Designing a nanobody against the Cu/Ag efflux protein CusF

The target is CusF from Alcaligenaceae, possibly a single domain of it: MMRTSAISAFFSFSLRCSAVMAAVAVPLAGVSQAAEPAVQAKASGEVRRVDAANGKVTIKHGAIPELELGAMTLVYRISPELIVLVKPGDNIRFTATRTDGQYWVIAID

The starting nanobody, numbered sequentially rather than by an antibody scheme: QVQLVESGGGLVQAGGSLRLSCAASGFTSSIKSMAWYRQAPGKEREWVAAINVATGYAKYADSVKGRFTISRDNAKNTVYLQMNSLKPEDTAVYYCYVYSTGDYWGQGTQVTVSA

Backbone model:
């Protein structure tokens, strides 16, 4: 139980997208339409290129049906705390999502 | 239970230095990376620095490159931010961030840099 983070009653699904840091904040409103969570998918792939300056990583991966992706090499957006975990040639397991037409890596195992 | 305890904030004159610390405890899985973020009044939170805990590989925001250094003491599960040549625009609440099996945020420590 985590009580020290005053800024987020945070859940592990929260996206690292800088635009969406919101915890589920609406506990009781009538029909509080929580936006449907963005689809998240676990995948594996080889890191082909790391562009730390622009927060991008290129990953060659198999199909990711949850995101409607075939086997391909795709450029993902990635946060600074995750990009320091990868280098070209790494084989990684990661969680991906698509938000506002962009693909993000949001977790690295 | 997981705790992040930040310290080292305070008031300092422009040109001065501060060292922030964030002690992490209660993690049952390996900490993979640690980072510092900051938020000035009326602005969005912004990333400052990040470090790969295993290798020590670090990255910095352009606005702090050459002035700030992130480091880690593995024996203490503690990350540091050495902030040199401080400017009034560095005034913000500084938040420790830990990546392990998920995201963990500290409560923040205030840094105020007077002209």
């Amino acid at each position: 139980m985590m009580r020290t983070s005053a800024i987020s009653a945070f859940f592990s699904f929260s996206l690292r997208c800088s635009a969406v840091m919101a915890a589920v904040a609406v506990p009781l409103a009538g029909v509080s339409q929580a936006a449907e969570p963005a689809v998240q998918a676990k995948a594996s792939g080889e890191v082909r290129r790391v562009d730390a300056a622009n927060g991008k990583v290129t990953i060659k991966h198999g199909a990711i049906p949850e995101l409607e992706l075939g086997a391909m090499t795709l450029v993902y957006r990635i946060s600074p705390e995750l990009i320091v975990l990868v280098k070209p040639g790494d084989n990684i397991r990661f969680t991906a999502t698509r938000t506002d037409g962009q693909y993000w890596v949001i977790a690295i195992d | 239970q997981v705790q992040l305890v930040e310290s080292g904030g305070g008031l300092v004159q422009a040109g001065g230095s501060l060292r922030l610390s964030c002690a992490a405890s209660g993690f049952t899985s390996s900490i993979k990376s640690m980072a510092w973020y900051r938020q000035a009044p009326g602005k969005e939170r912004e990333w400052v620095a990040a470090i790969n805990v295993a290798t020590g590989y670090a990255k910095y925001a352009d606005s702090v490159k050459g002035r700030f250094t992130i480091s880690r003491d593995n024996a203490k599960n503690t990350v540091y931010l050495q902030m040199n040549s401080l400017k009034p625009e560095d005034t913000a609440v500084y938040y420790c961030y830990v990546y392990s099996t998920g995201d963990y945020w500290g409560q923040g420590t205030q840094v105020t840099v007077s002209a």

All structures and binding effects here are computed rather than measured, and they may be mistaken.

Trial 1. The mutation D103G, in CDR3, makes predicted binding stronger than that of the starting design. The binder's Asp103 forms a salt bridge with target Arg16, whereas glycine has no lasting contact with the target, and the nanobody shifts its position. Losing a salt bridge does not explain a gain, though the flexibility of glycine may let the loop settle more comfortably. The D103G variant becomes the working design.

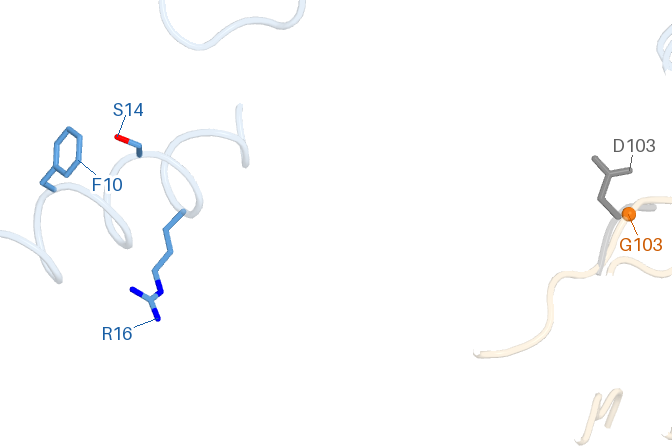
D103G is shown with the old side chain in gray, the new residue in orange, and target Phe10, Ser14 and Arg16 in blue. The close-ups each come from a single predicted structure, whose polar contacts are dashed; only those that persist from model to model count as bonds in the text.

Trial 2. A50I, in CDR2, brings a large predicted loss. The binder's small Ala50 rests against target Pro80. Isoleucine meets target Glu81 and Val84 instead, and binder Ser33 loses its contact with target Leu85. A bulky, branched side chain probably cannot fit here without disturbing its neighbors, even though the nearby surface is largely nonpolar. The working design keeps alanine.

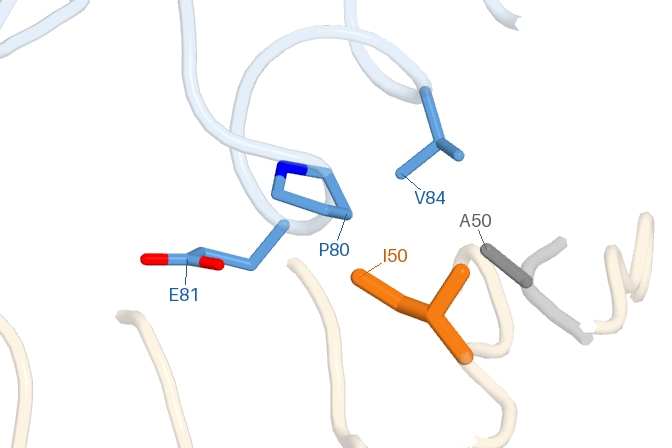
A50I is shown with target Pro80, Glu81 and Val84.

Trial 3. N52K, also in CDR2, is expected to reduce affinity. The binder's Asn52 lies against target Val84 and forms a hydrogen bond with its backbone. Lysine contacts target Val84 and Leu85 but lacks that bond. A new hydrogen bond appears between binder Tyr97 and target Glu81, yet it apparently cannot make up for a short amide placed well against the backbone. Asn52 stays.

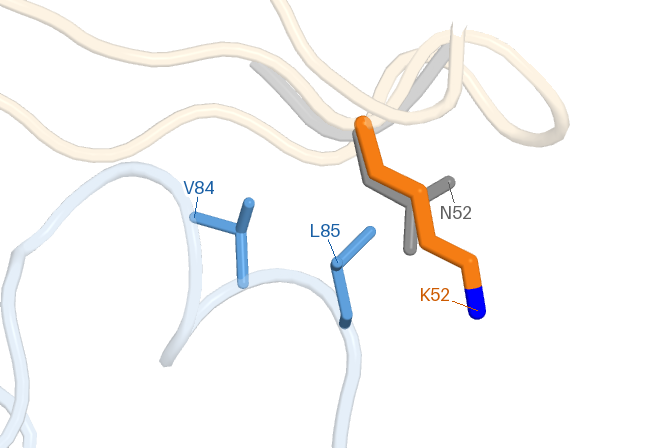
N52K appears beside target Val84 and Leu85.

Trial 4. With A50G in CDR2, the nanobody ranks far worse than the working design. Removing the methyl group gives up the contact with target Pro80 and leaves only a glancing touch on target Val84. The binder moves, and its Lys59 loses a hydrogen bond to the backbone of target Ala52. Together with the isoleucine result, this suggests a space that alanine fills well, so alanine is retained.

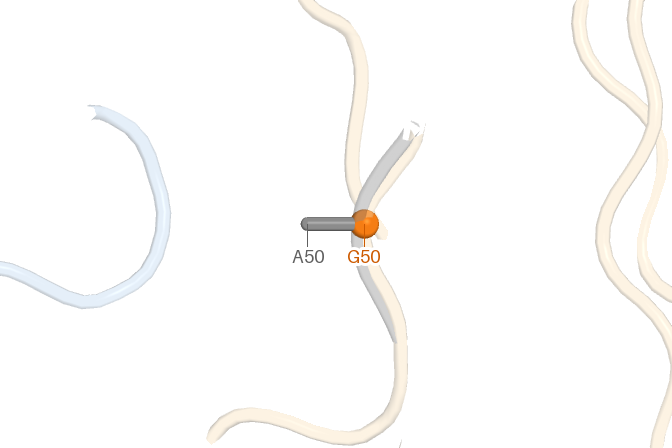
A50G is shown with the old binder laid onto the new pose and no target residue near enough to draw.

Trial 5. The CDR2 mutation I51V leaves predicted binding about the same. Isoleucine and valine both merely graze target Val84, so trimming one carbon changes little at the interface. The hydrogen bond from binder Lys59 to the backbone of target Ala52 disappears here too, which suggests that this bond is worth little by itself. With no advantage to valine, the working design keeps Ile51.

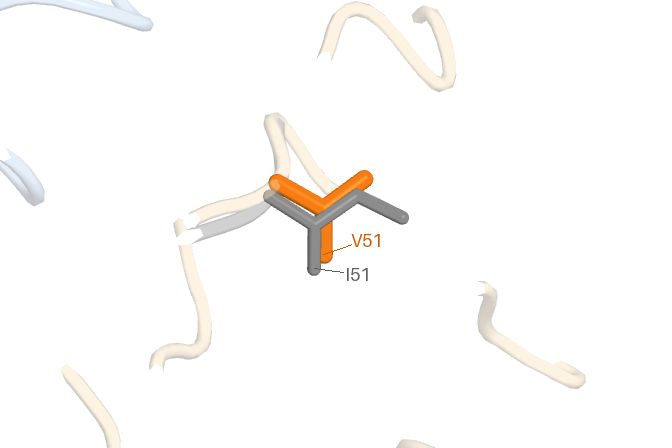
I51V is shown in close-up, with no target residue close enough to include.

Trial 6. Y99G, in CDR3, makes predicted binding much weaker. The binder's Tyr99 lies against Leu82 and Leu85 in a helical stretch of the target and forms a hydrogen bond to the backbone of target Ile108, in a strand. Glycine maintains none of these contacts, and binder Ala50 also loses touch with target Pro80. Tyrosine seems to suit this site because it offers both a broad ring for the leucines and a polar tip for the backbone. The mutation is discarded.

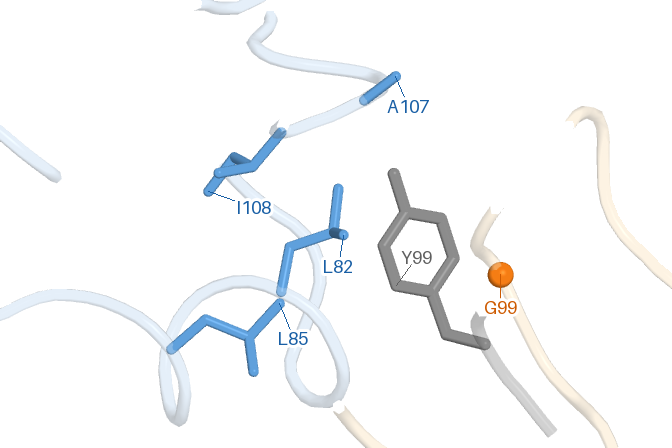
Y99G is shown among target Leu82, Leu85, Ala107 and Ile108.

Trial 7. K59E, in CDR2, is expected to enhance affinity. In the working design, Lys59 contacts target Ala52 and forms a hydrogen bond with its backbone. Glutamate gives up the bond but lies against both Ala52 and Val84 of the target. No new salt bridge appears, so the benefit may come from better packing or from removing the long, positively charged lysine. The working design now carries D103G+K59E.

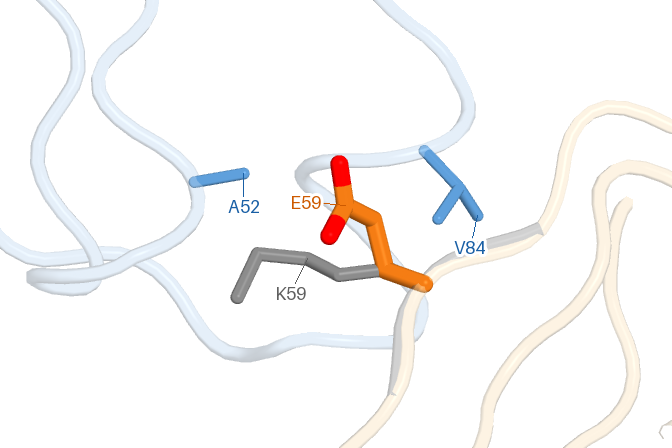
K59E is shown with target Ala52 and Val84, with the old binder superimposed on the new pose.

Trial 8. A35Y, in CDR1, ranks far worse. The binder's Ala35 only brushes target Glu81, and with tyrosine in its place the nanobody cannot be positioned on the target with confidence. There are therefore no reliable new contacts to interpret. A large ring may crowd the interface or the nanobody's own side chains, but this remains a guess. Ala35 is kept.

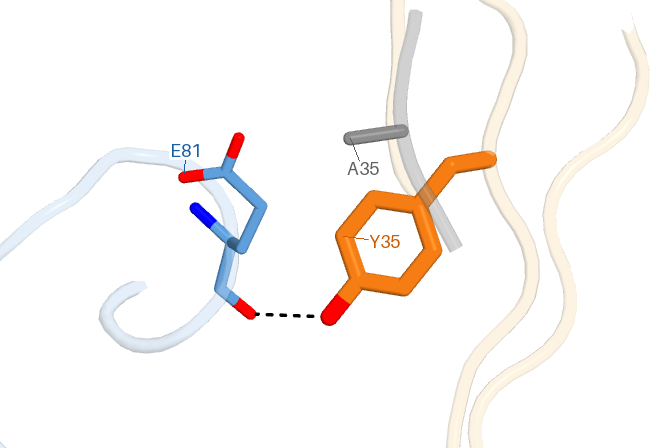
A35Y is shown with target Glu81.

Trial 9. For Y99E in CDR3, the result is a large predicted loss. Glutamate still touches target Leu82, but it lacks the tyrosine's contact with target Leu85 and its bond to the Ile108 backbone. It also sits against target Glu81, bringing two negative charges together. The binding geometry changes, and binder Ser33 parts from target Leu85. Repulsion may add to the cost, although glycine has already shown that removing the tyrosine is enough for a large drop. Tyr99 remains.

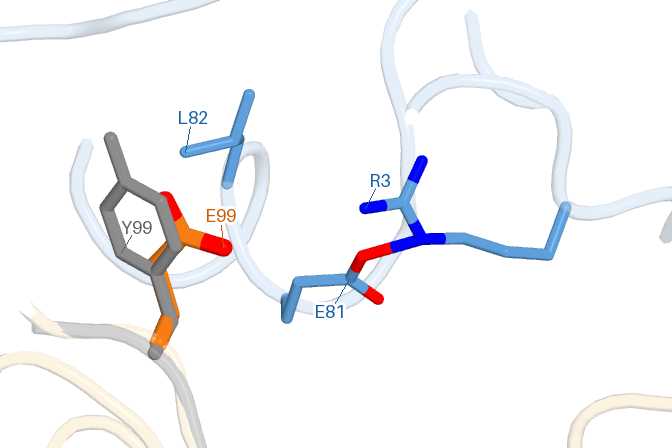
Y99E is shown with target Arg3, Glu81 and Leu82, with the old binder overlaid on the new pose.

Trial 10. Predicted binding is weaker with Y57I, in CDR2. The binder's Tyr57 rests against target Val84, while isoleucine scarcely reaches it. Isoleucine is chemically a reasonable partner for valine, so the likely problem is shape: a compact, branched side chain does not cover the same surface as a long, flat ring. The working design keeps Tyr57.

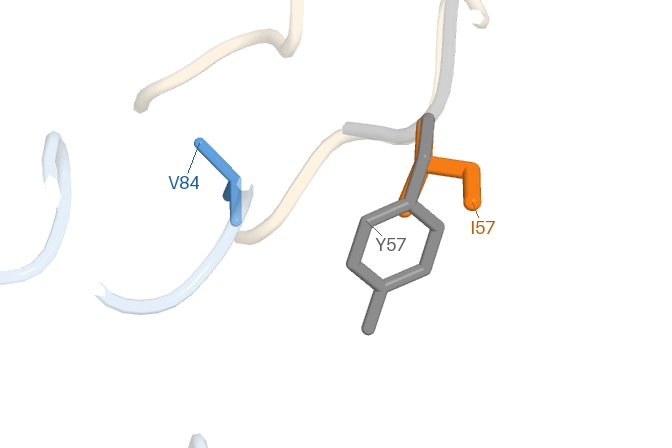
Y57I appears next to target Val84.

Trial 11. Y97F, in CDR3, ranks about level with the working design. Both tyrosine and phenylalanine lie against target Glu81, and they differ only by a hydroxyl group. The ring thus appears sufficient for this contact, with the hydroxyl adding little in the current design. The mutation brings no gain and is not carried forward.

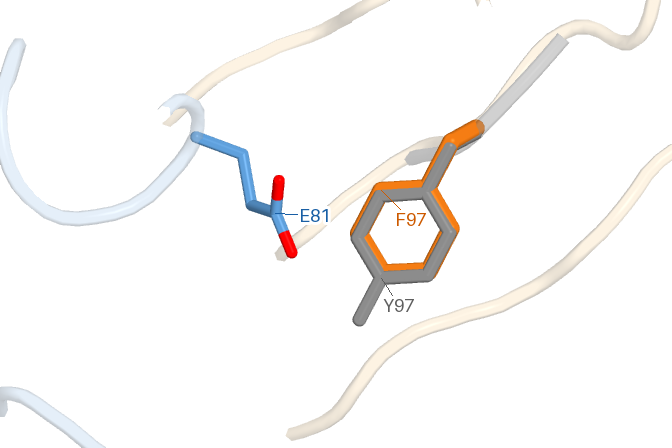
Y97F is shown alongside target Glu81.

Trial 12. N52P, in CDR2, is expected to reduce affinity sharply. Proline still contacts target Val84 but cannot replace the asparagine's hydrogen bond to its backbone. The nanobody shifts, separating binder Ser33 from target Leu85, binder Ala50 from target Pro80, and binder Tyr57 from target Val84, although binder Tyr97 gains a hydrogen bond to target Glu81. Lysine loses the same backbone bond at a smaller cost, so proline's rigid ring may also distort the loop. Asn52 is retained.

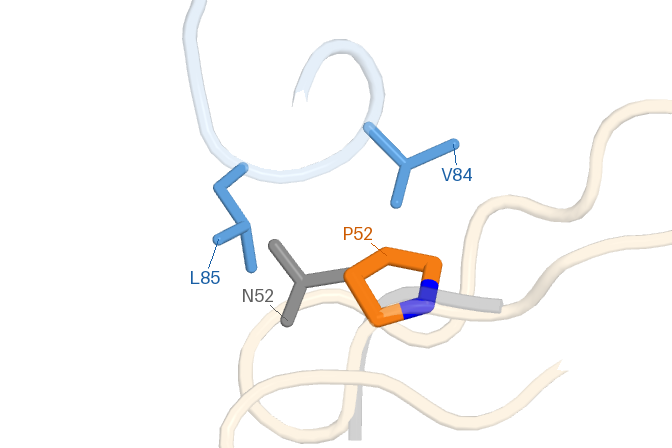
N52P is shown with target Val84 and Leu85.

Trial 13. E59L, in CDR2, produces no appreciable change in predicted binding. Leucine contacts target Ala52 and Val84 just as glutamate does, despite a shift in the binder's position. Since a neutral side chain serves about as well as an acidic one, the predicted gain from K59E probably does not depend on negative charge. The shared packing or the absence of lysine is a better explanation. Glu59 stays in the working design.

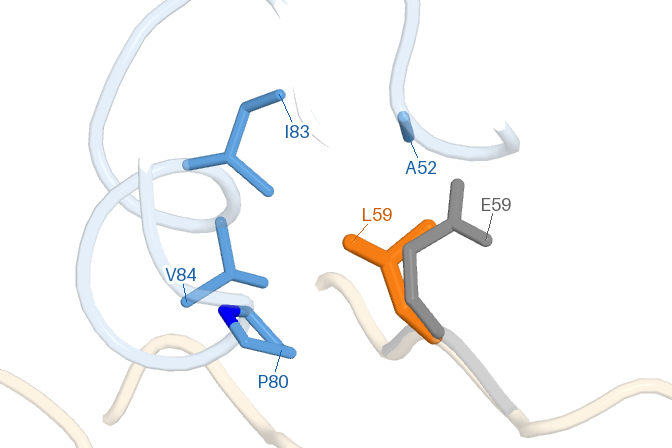
E59L is shown among target Ala52, Pro80, Ile83 and Val84.

Trial 14. With S33T in CDR1, expected affinity is essentially unchanged. Threonine preserves the serine's hydrogen bond to the backbone of target Glu81, and it lies against target Glu81 and Val84 in place of Leu85. The pose adjusts, and binder Ala50 loses its contact with target Pro80. The hydroxyl common to both side chains may be what matters, with the packing changes roughly canceling. Ser33 is kept.

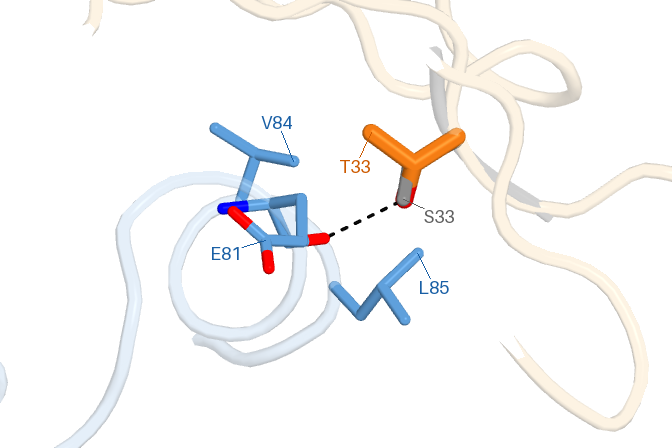
S33T appears with target Glu81, Val84 and Leu85.

Trial 15. Y99H, in CDR3, gives much weaker predicted binding. Histidine retains the contact with target Leu82 but loses both the contact with target Leu85 and the hydrogen bond to the Ile108 backbone. A new contact between binder Ala50 and target Glu81 does not compensate. Aromatic character alone seems insufficient, probably because the smaller, more polar ring cannot span the site as tyrosine does. The working design is unchanged.

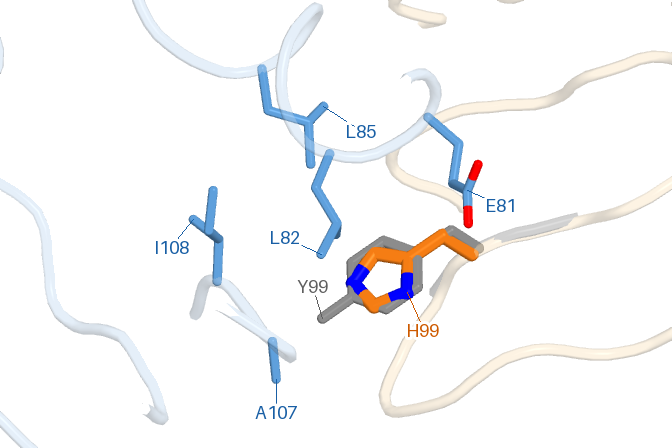
Y99H is shown with target Glu81, Leu82, Leu85, Ala107 and Ile108.

Trial 16. The CDR2 mutation Y57K ranks worse than the working design. Lysine trades the tyrosine's solid contact with target Val84 for faint touches on target Ile83, Val84 and Val86. As with isoleucine, the likely cost is the loss of close packing against Val84, which a flexible, charged side chain is poorly suited to provide. Tyr57 stays.

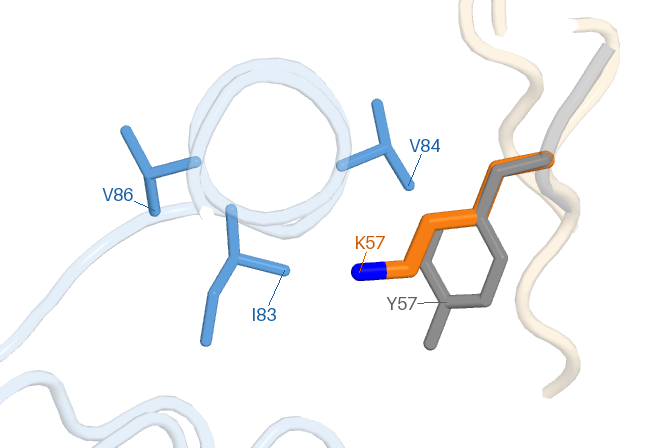
Y57K is shown near target Ile83, Val84 and Val86.

Trial 17. Y99R, in CDR3, brings a predicted loss. Arginine keeps the contact with target Leu82 and forms a hydrogen bond to the backbone of target Ile106 instead of Ile108, but the contact with target Leu85 is gone. The drop is smaller than with glycine, glutamate or histidine, perhaps because arginine is the only one of these replacements that still bonds to the target backbone. The working design keeps Tyr99.

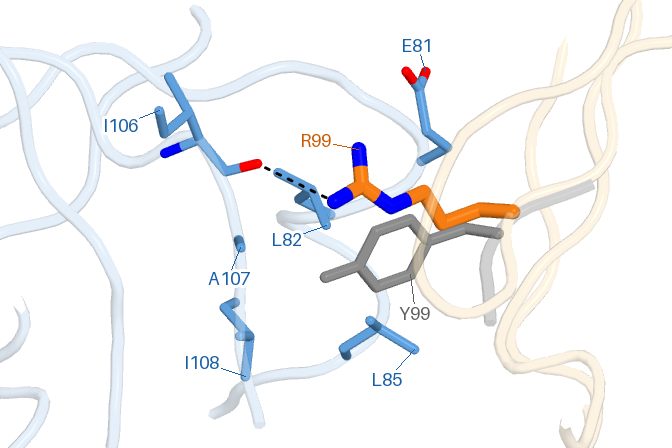
Y99R is shown with target Glu81, Leu82, Leu85, Ile106, Ala107 and Ile108.

The best design overall is D103G+K59E, which ranks better than the starting nanobody and has a confidently predicted interface.

Its sequence is: QVQLVESGGGLVQAGGSLRLSCAASGFTSSIKSMAWYRQAPGKEREWVAAINVATGYAEYADSVKGRFTISRDNAKNTVYLQMNSLKPEDTAVYYCYVYSTGGYWGQGTQVTVSA

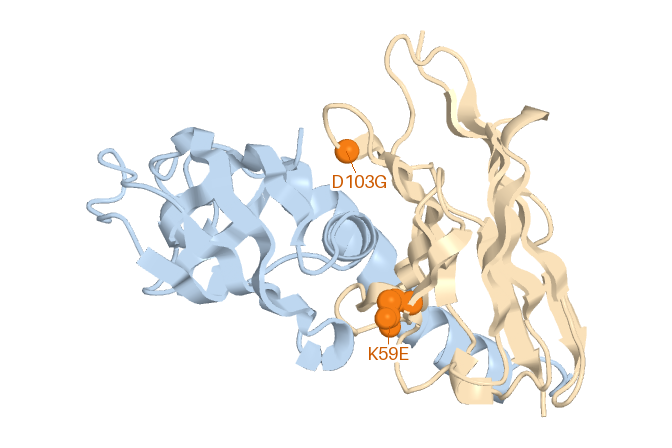
The whole final complex is shown with the target in pale blue, the binder in pale orange, and the changed residues of D103G+K59E as orange spheres.

The predictions favor a binder that covers the target's helical patch of Pro80, Glu81, Leu82, Val84 and Leu85 while forming hydrogen bonds to the backbone in and around it. The clearest preference is for tyrosine at binder position 99, where it joins the two target leucines to the backbone of target Ile108. In the binder's CDR2, the predictions favor a small alanine at 50, a hydrogen-bonding asparagine at 52 and a broad tyrosine ring at 57, all gathered around target Val84. The modelled interface also includes binder Lys32 against target Leu85 and the Ile108 backbone, framework Tyr37 bonded to target Glu81, and framework Trp47 against target Pro80, although no trial tests these positions.

Other binder positions allow more choice. Serine or threonine serves at 33, isoleucine or valine at 51, and tyrosine or phenylalanine at 97. At 59, glutamate is favored over lysine and leucine does about as well as glutamate, while at 103 glycine is favored over aspartate. Both retained mutations give up a polar interaction, so a modelled salt bridge or hydrogen bond is not always worth preserving. The predictions argue against adding or removing bulk at binder position 50, placing a large ring at 35, putting proline or lysine at 52, and replacing the tyrosine at 57 or 99 with a side chain that covers less of the target's nonpolar surface.